# Side-chain replacements in a nanobody against a Streptomyces BON domain-containing protein

The nanobody covered a largely helical surface of its target, a BON domain-containing protein from Streptomyces. Two helical stretches presented a tyrosine and several aliphatic side chains, with charged and polar residues nearby.

Target sequence: MPEGMLQGIVSRADLLKVFLRPDEDIEEEVRRTVVAYLFPAFSHAIHVNVHEGVVTLRGHVRDTSLVSVAVRLVRAVEGVVDVEPHLTGESTPPTSPESM

Starting nanobody: QVQLVETGGGLVQPGGSLKLSCAASGSISSFFLVGWYRQAPGKQRELVATMTDDGNIYSEDSVKGRFTISRDNAKNTVYLQMNSLKPEDTAVYYCNAIQLAPRIKFYWGQGTQVTVSS

In silico complex, binder last:
Amino acid sequence: MPEGMLQGIVSRADLLKVFLRPDEDIEEEVRRTVVAYLFPAFSHAIHVNVHEGVVTLRGHVRDTSLVSVAVRLVRAVEGVVDVEPHLTGESTPPTSPESM
Amino acid sequence: QVQLVETGGGLVQPGGSLKLSCAASGSISSFFLVGWYRQAPGKQRELVATMTDDGNIYSEDSVKGRFTISRDNAKNTVYLQMNSLKPEDTAVYYCNAIQLAPRIKFYWGQGTQVTVSS
Repeated sequence: MPEGMLQGIVSRADLLKVFLRPDEDIEEEVRRTVVAYLFPAFSHAIHVNVHEGVVTLRGHVRDTSLVSVAVRLVRAVEGVVDVEPHLTGESTPPTSPESM
Repeated sequence: QVQLVETGGGLVQPGGSLKLSCAASGSISSFFLVGWYRQAPGKQRELVATMTDDGNIYSEDSVKGRFTISRDNAKNTVYLQMNSLKPEDTAVYYCNAIQLAPRIKFYWGQGTQVTVSS
């Protein structure tokens, strides 16, 4: 969560930002809440991209039956316009240390 | 605001059964998702079973056919029936619920220990 403004002080640029949630803030919330919650073993293998409020989820997950749950959670994040899931299944995480 | 309290854990022999309960301080009928996670020592927390507000159930492959999630909205309680328990099921089990509106909130219980050992 950005804290770029002092309490009680708002510039003109900050007023314009009230109407638009930055894509970077949406991305961080989706990663921290949805991806980390539903796919903790695959969190490093799932890429979150946000462009003008459209969230793209790409990567590999253990259980593709959770994709519909992920979409519903992401749609509930403030500022999300639409969700494009491109998640494919793997039966286990890679055995390499880098997968963790 | 909402609190979740797990009970029913304990020590059980392989092949045994346990039923976990998760009592909520608020109505569980308003949650988008309720479920159970577990975490064994030195491992990441993993999803065990979850149930959506429209009744869809999702379970991890290693527990399918052995574990059953259910809920009783009148008692504000979520259950996990665990049958045919194996030593690899040993973990702390956490109840979880997700509220979507007015904004996303995640509620976690404190956990209950399940130990499967002969």

All structures and effects below were computed, and none was confirmed by experiment. Numbering runs sequentially along each chain, without an antibody numbering scheme.

In the starting model, the binder's CDR1 residue F32 lay against target V69, R72 and L73, and L33 against target Y37 and V69. In CDR2, T52 touched target V69, D53 formed a salt bridge with target R72, and Y58 rested on target L66. CDR3 residues N96, I98 and F106 gathered around target Y37, as did the binder's own framework Y37, while L100 and I104 met target A76.

Each variant was compared with the reference, meaning the best design up to that point. All replacements were in the binder.

## F32S + Y58N + F106T

F32S + Y58N + F106T was predicted to be very harmful. Three aromatic rings, one from each CDR, gave way to small polar side chains, and the variant could not be placed reliably on the target. The rings had covered target V69, R72 and L73, L66, and T33 and Y37, respectively. Losing so much nonpolar surface was a plausible cause, though no single replacement could be blamed.

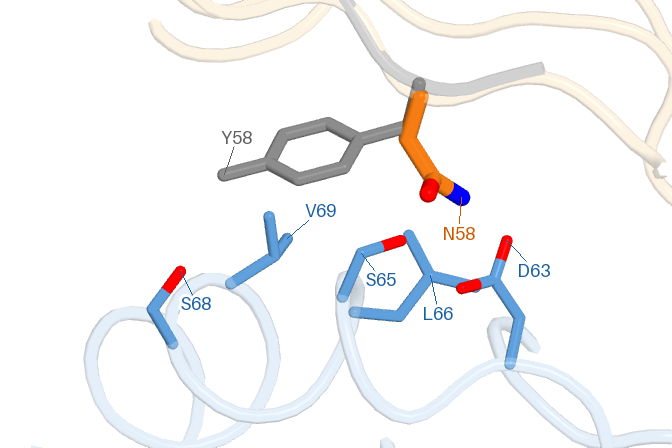
Y58N is overlaid on the reference pose near target D63, S65, L66, S68 and V69, with the old side chain gray, the new one orange and target residues blue. Here and below, any dashes link polar atoms that lie close in one sampled model; the text follows the consensus of the predictions, so the two can differ.

## I98W

With I98W, computed binding stayed about level. The CDR3 tryptophan kept the isoleucine's contacts with target Y37 and L73 and also reached T33 and V34. However, binder L33 and N96 both lost their packing against target Y37, and the hydrogen bond from N96 disappeared. The large ring seemed to gain contacts at its neighbours' expense.

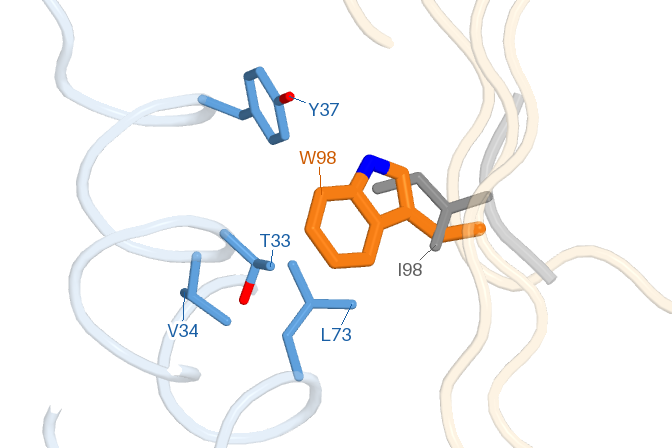
I98W is shown with target T33, V34, Y37 and L73.

## I104W

I104W lowered computed binding. The CDR3 isoleucine had rested on target A76, whereas the tryptophan variant had no dependable bound structure. An indole may have been too bulky to lie against this part of the helix.

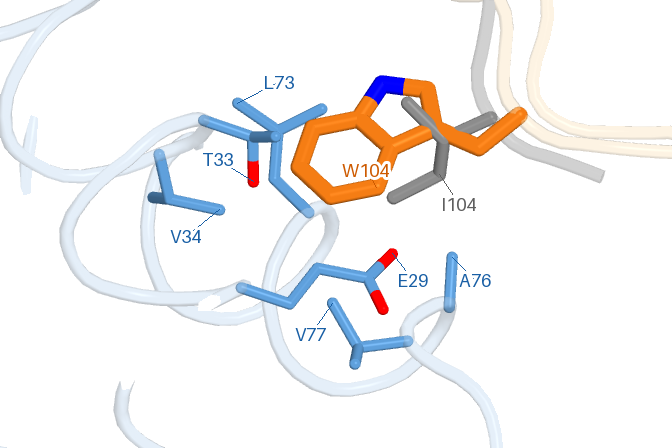
I104W is laid onto the reference pose beside target E29, T33, V34, L73, A76 and V77.

## F106H

F106H was predicted to be harmless, with no real gain. Histidine lay against target T33 and Y37 just as phenylalanine had. This suggested that a flat ring could serve at this CDR3 position even when it was smaller and more polar. F106 was retained.

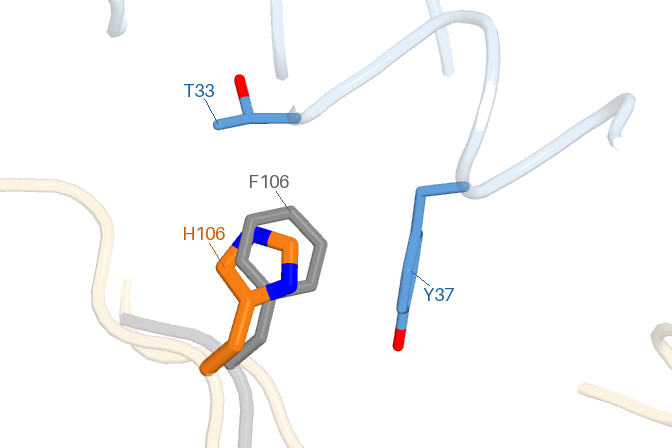
F106H appears alongside target T33 and Y37.

## D53E

Computed binding hardly moved with D53E. Glutamate preserved the salt bridge from CDR2 to target R72. The long, flexible arginine could probably meet a carboxylate at either distance, leaving no advantage to the extra methylene.

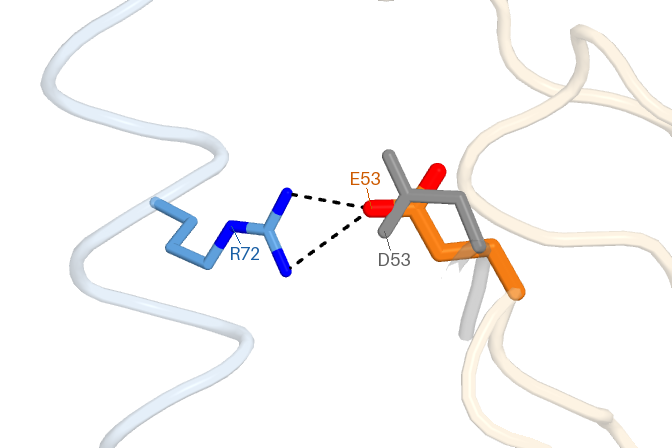
D53E is drawn with target R72.

## F32N + Y58H + N96Y

F32N + Y58H + N96Y sent computed binding sharply down. No trustworthy binding geometry emerged. Asparagine removed the ring that had covered target V69, R72 and L73, histidine shortened the side chain over target L66, and tyrosine added bulk where N96 had hydrogen-bonded to target Y37. Lost packing or crowding could have been responsible, but the three effects were inseparable.

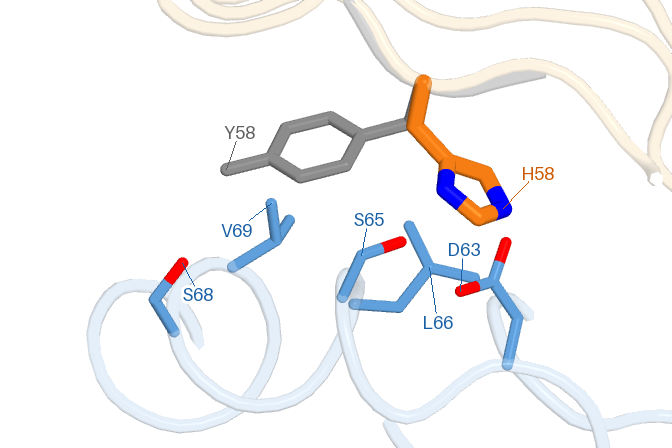
Y58H is superimposed on the reference pose among target D63, S65, L66, S68 and V69.

## D53E + L100F + I104T

The combination D53E + L100F + I104T was predicted to be harmful. Its position on the target was too uncertain to read contacts from. Since D53E had been tolerated alone, suspicion fell on the two CDR3 residues that had flanked target A76, one now bulkier and the other smaller and more polar.

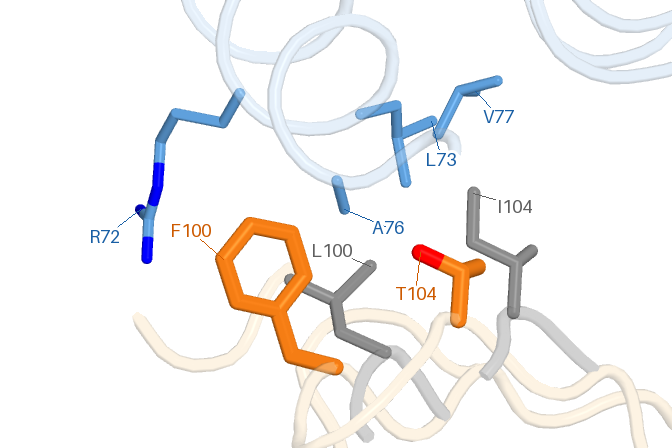
L100F and I104T are shown with target R72, L73, A76 and V77.

## I98M

I98M made little difference to computed binding. Methionine kept the contacts with target Y37 and L73, and binder D61 picked up a contact with target R62 elsewhere. Like tryptophan, this flexible chain fitted without offering a benefit, so the starting design remained the reference.

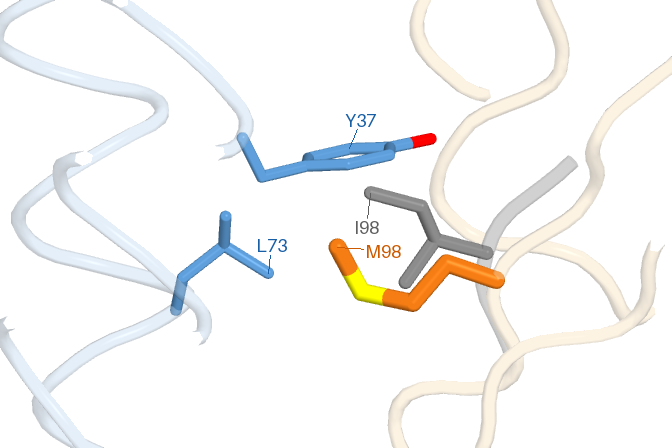
I98M is seen beside target Y37 and L73.

## I98A

Computed binding went up with I98A. Alanine still touched target Y37 but no longer reached L73, so its own contacts did not explain the gain. With tryptophan and methionine both neutral, bulk at position 98 appeared unnecessary, and a methyl group may have let the surrounding CDR3 residues settle more closely. This variant became the reference.

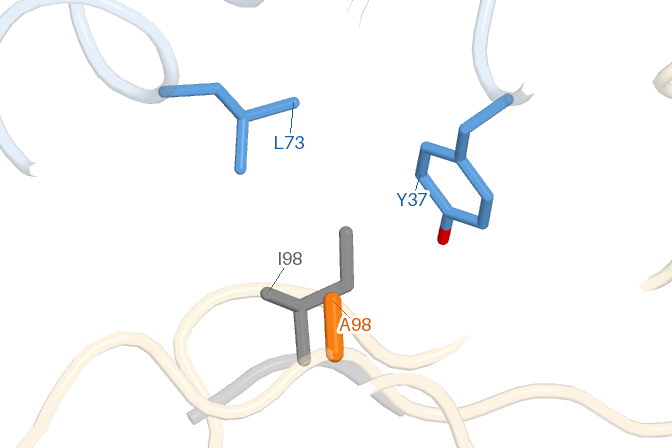
I98A is displayed with target Y37 and L73.

## Y58G

Y58G, made on the I98A background, was predicted to be harmful. In this reference the CDR2 tyrosine lay against target D63 and L66, whereas glycine only grazed D63, S65 and L66. Removing the ring probably left this edge of the site poorly covered, and glycine may also have loosened the binder's backbone.

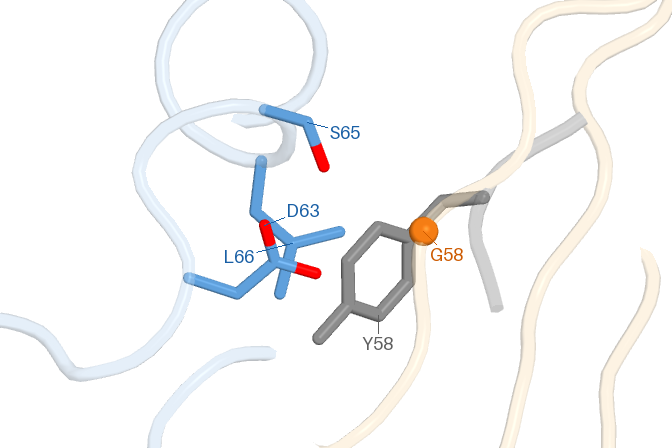
Y58G is pictured with target D63, S65 and L66.

## F32Y + Y58H + I104L

F32Y + Y58H + I104L was predicted to be helpful. Y32 stayed on target R72 and L73 but let go of V69. H58 kept the packing against target D63 and L66 and added hydrogen bonds to D63 and S65, a role suited to an imidazole, which can both donate and accept. L104 retained the isoleucine's contacts with target L73 and A76, extended to V77, and formed a backbone-to-backbone hydrogen bond with A76. Moving the branch point away from the main chain may have allowed that closer approach.

Elsewhere, binder D53 lost its salt bridge to target R72, and A98 left target Y37. The gain belonged to the set as a whole, particularly as Y58H had also appeared in a much poorer variant. All three replacements joined I98A in the new reference.

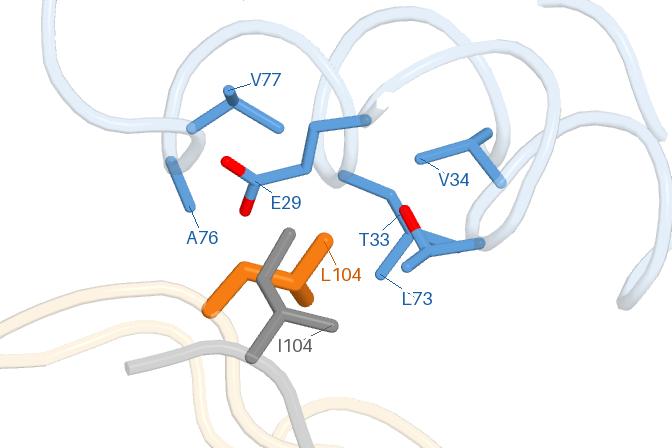
I104L is shown among target E29, T33, V34, L73, A76 and V77.

## N56S

N56S was predicted to be neutral. Neither asparagine nor serine at this CDR2 position made lasting contact with the target, which fitted the lack of effect. The reference kept N56.

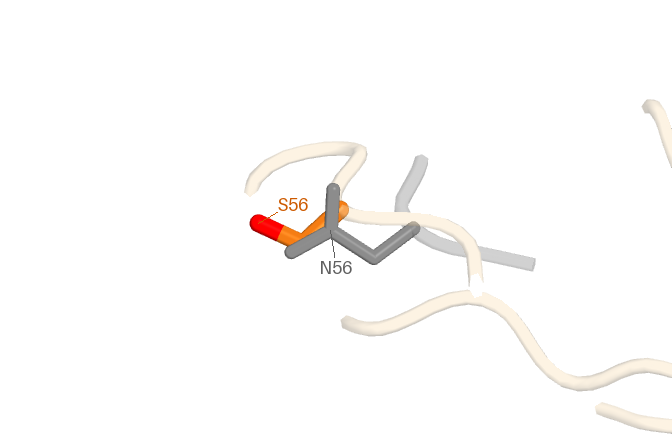
N56S is shown with no target residue near enough to draw.

## K105R

After K105R, computed binding was essentially unchanged. The replacement conserved a positive charge in CDR3, and neither side chain engaged the target consistently. It was not carried forward.

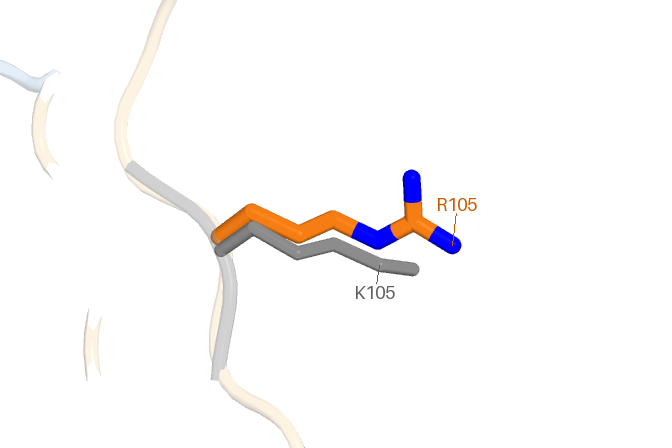
K105R appears alone, with no target residue within drawing range.

## L100F

L100F caused a steep fall in computed binding. Phenylalanine kept the leucine's contacts with target L73 and A76 and added R72, while binder Y37 gained a contact with target P40. Binder L104, however, lost target V77. The rigid ring may have shifted CDR3 out of a snug fit, although these modest contact changes did not fully account for so large a drop. The same replacement had been part of the earlier unfavorable variant with D53E and I104T.

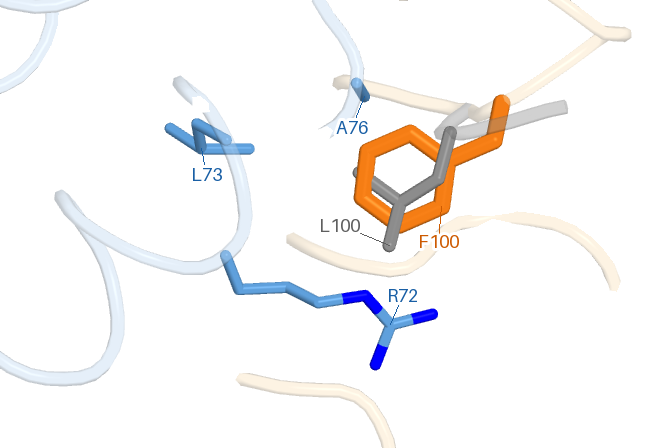
L100F is drawn against target R72, L73 and A76.

## T52A + N96R + F106L

T52A + N96R + F106L was predicted to be strongly harmful. In CDR2, A52 only brushed target V69, as threonine had in this reference. R96 still lay against target Y37 but lacked the asparagine's hydrogen bond. L106 kept target T33 while losing Y37 and L73. The weakened hold around the target tyrosine was the likeliest explanation, though the replacements were not tested separately.

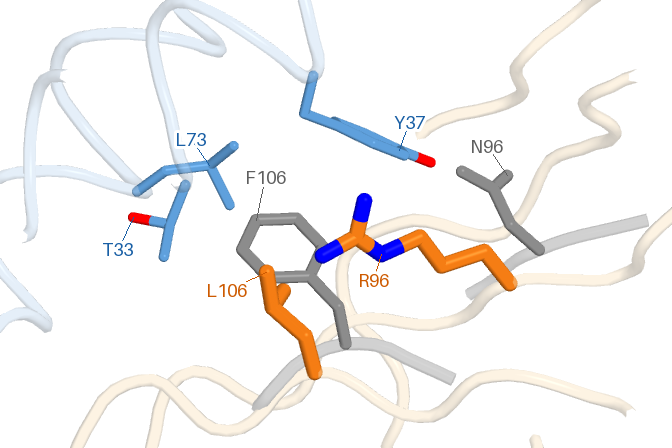
F106L and N96R are shown with target T33, Y37 and L73.

## Y32I + L104I + F106V

Computed binding went far down with Y32I + L104I + F106V. I32 kept target L73 but lost R72. I104 held target L73 and V77 but gave up both the packing and the backbone hydrogen bond at A76. V106 touched only target Y37, leaving T33 and L73. The return of binder D53's salt bridge to target R72 and of A98's contact with target Y37 did not compensate. Together, these β-branched side chains seemed to cover the helices less well than the two rings and the leucine.

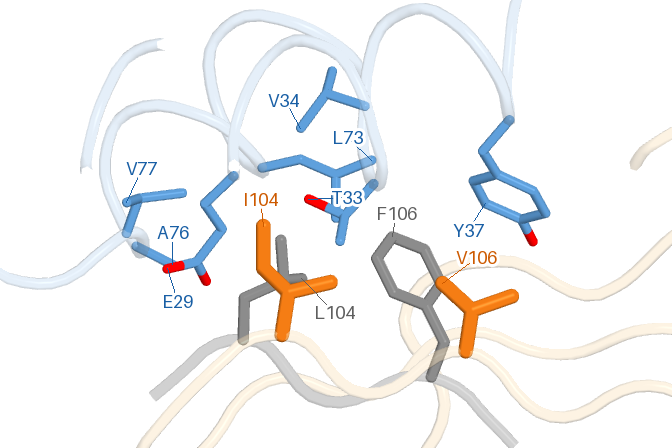
L104I and F106V appear with target E29, T33, V34, Y37, L73, A76 and V77.

## The resulting design

The best design overall carried F32Y + Y58H + I98A + I104L. Its computed binding was far above that of the start, and its interface was modelled with moderate confidence.

Final nanobody: QVQLVETGGGLVQPGGSLKLSCAASGSISSFYLVGWYRQAPGKQRELVATMTDDGNIHSEDSVKGRFTISRDNAKNTVYLQMNSLKPEDTAVYYCNAAQLAPRLKFYWGQGTQVTVSS

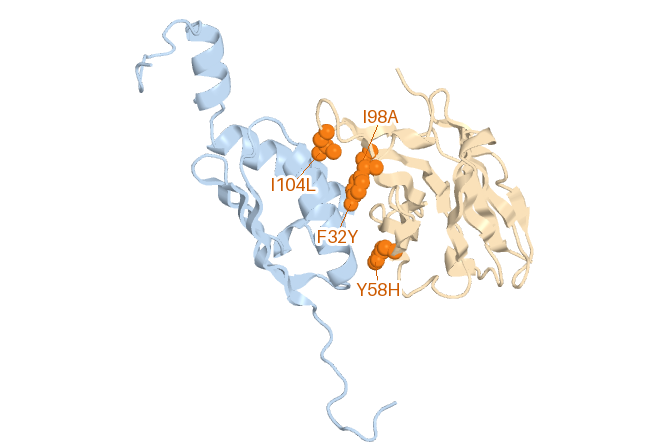
The whole final complex is shown with the target pale blue, the binder pale orange and the side chains that differ from the start as orange spheres.

## What the predictions favored on this target

The predictions favored enclosing target Y37 with binder L33, Y37, N96, F106 and W108, with hydrogen bonds from N96 and from binder Y37, the latter to the target backbone. A ring suited position 106, where histidine was tolerated and non-aromatic residues appeared only in much poorer combinations. Alanine was preferred at nearby position 98, where large side chains brought no gain.

Along target R72 to V77, the preferred arrangement was an aromatic residue at binder position 32 and leucines at 100 and 104, with L104 close enough for a backbone hydrogen bond to target A76. Binder R103 paired with target E78 just beyond, though it was never varied. At the other edge, position 58 favored a ring over target L66, with histidine also able to hydrogen-bond to D63 and S65.

The changes to avoid were phenylalanine at binder position 100, tryptophan at 104, glycine at 58, and the removal of several interface rings at once. The salt bridge from D53 appeared dispensable, and conservative replacements at 56 and 105 offered no predicted benefit.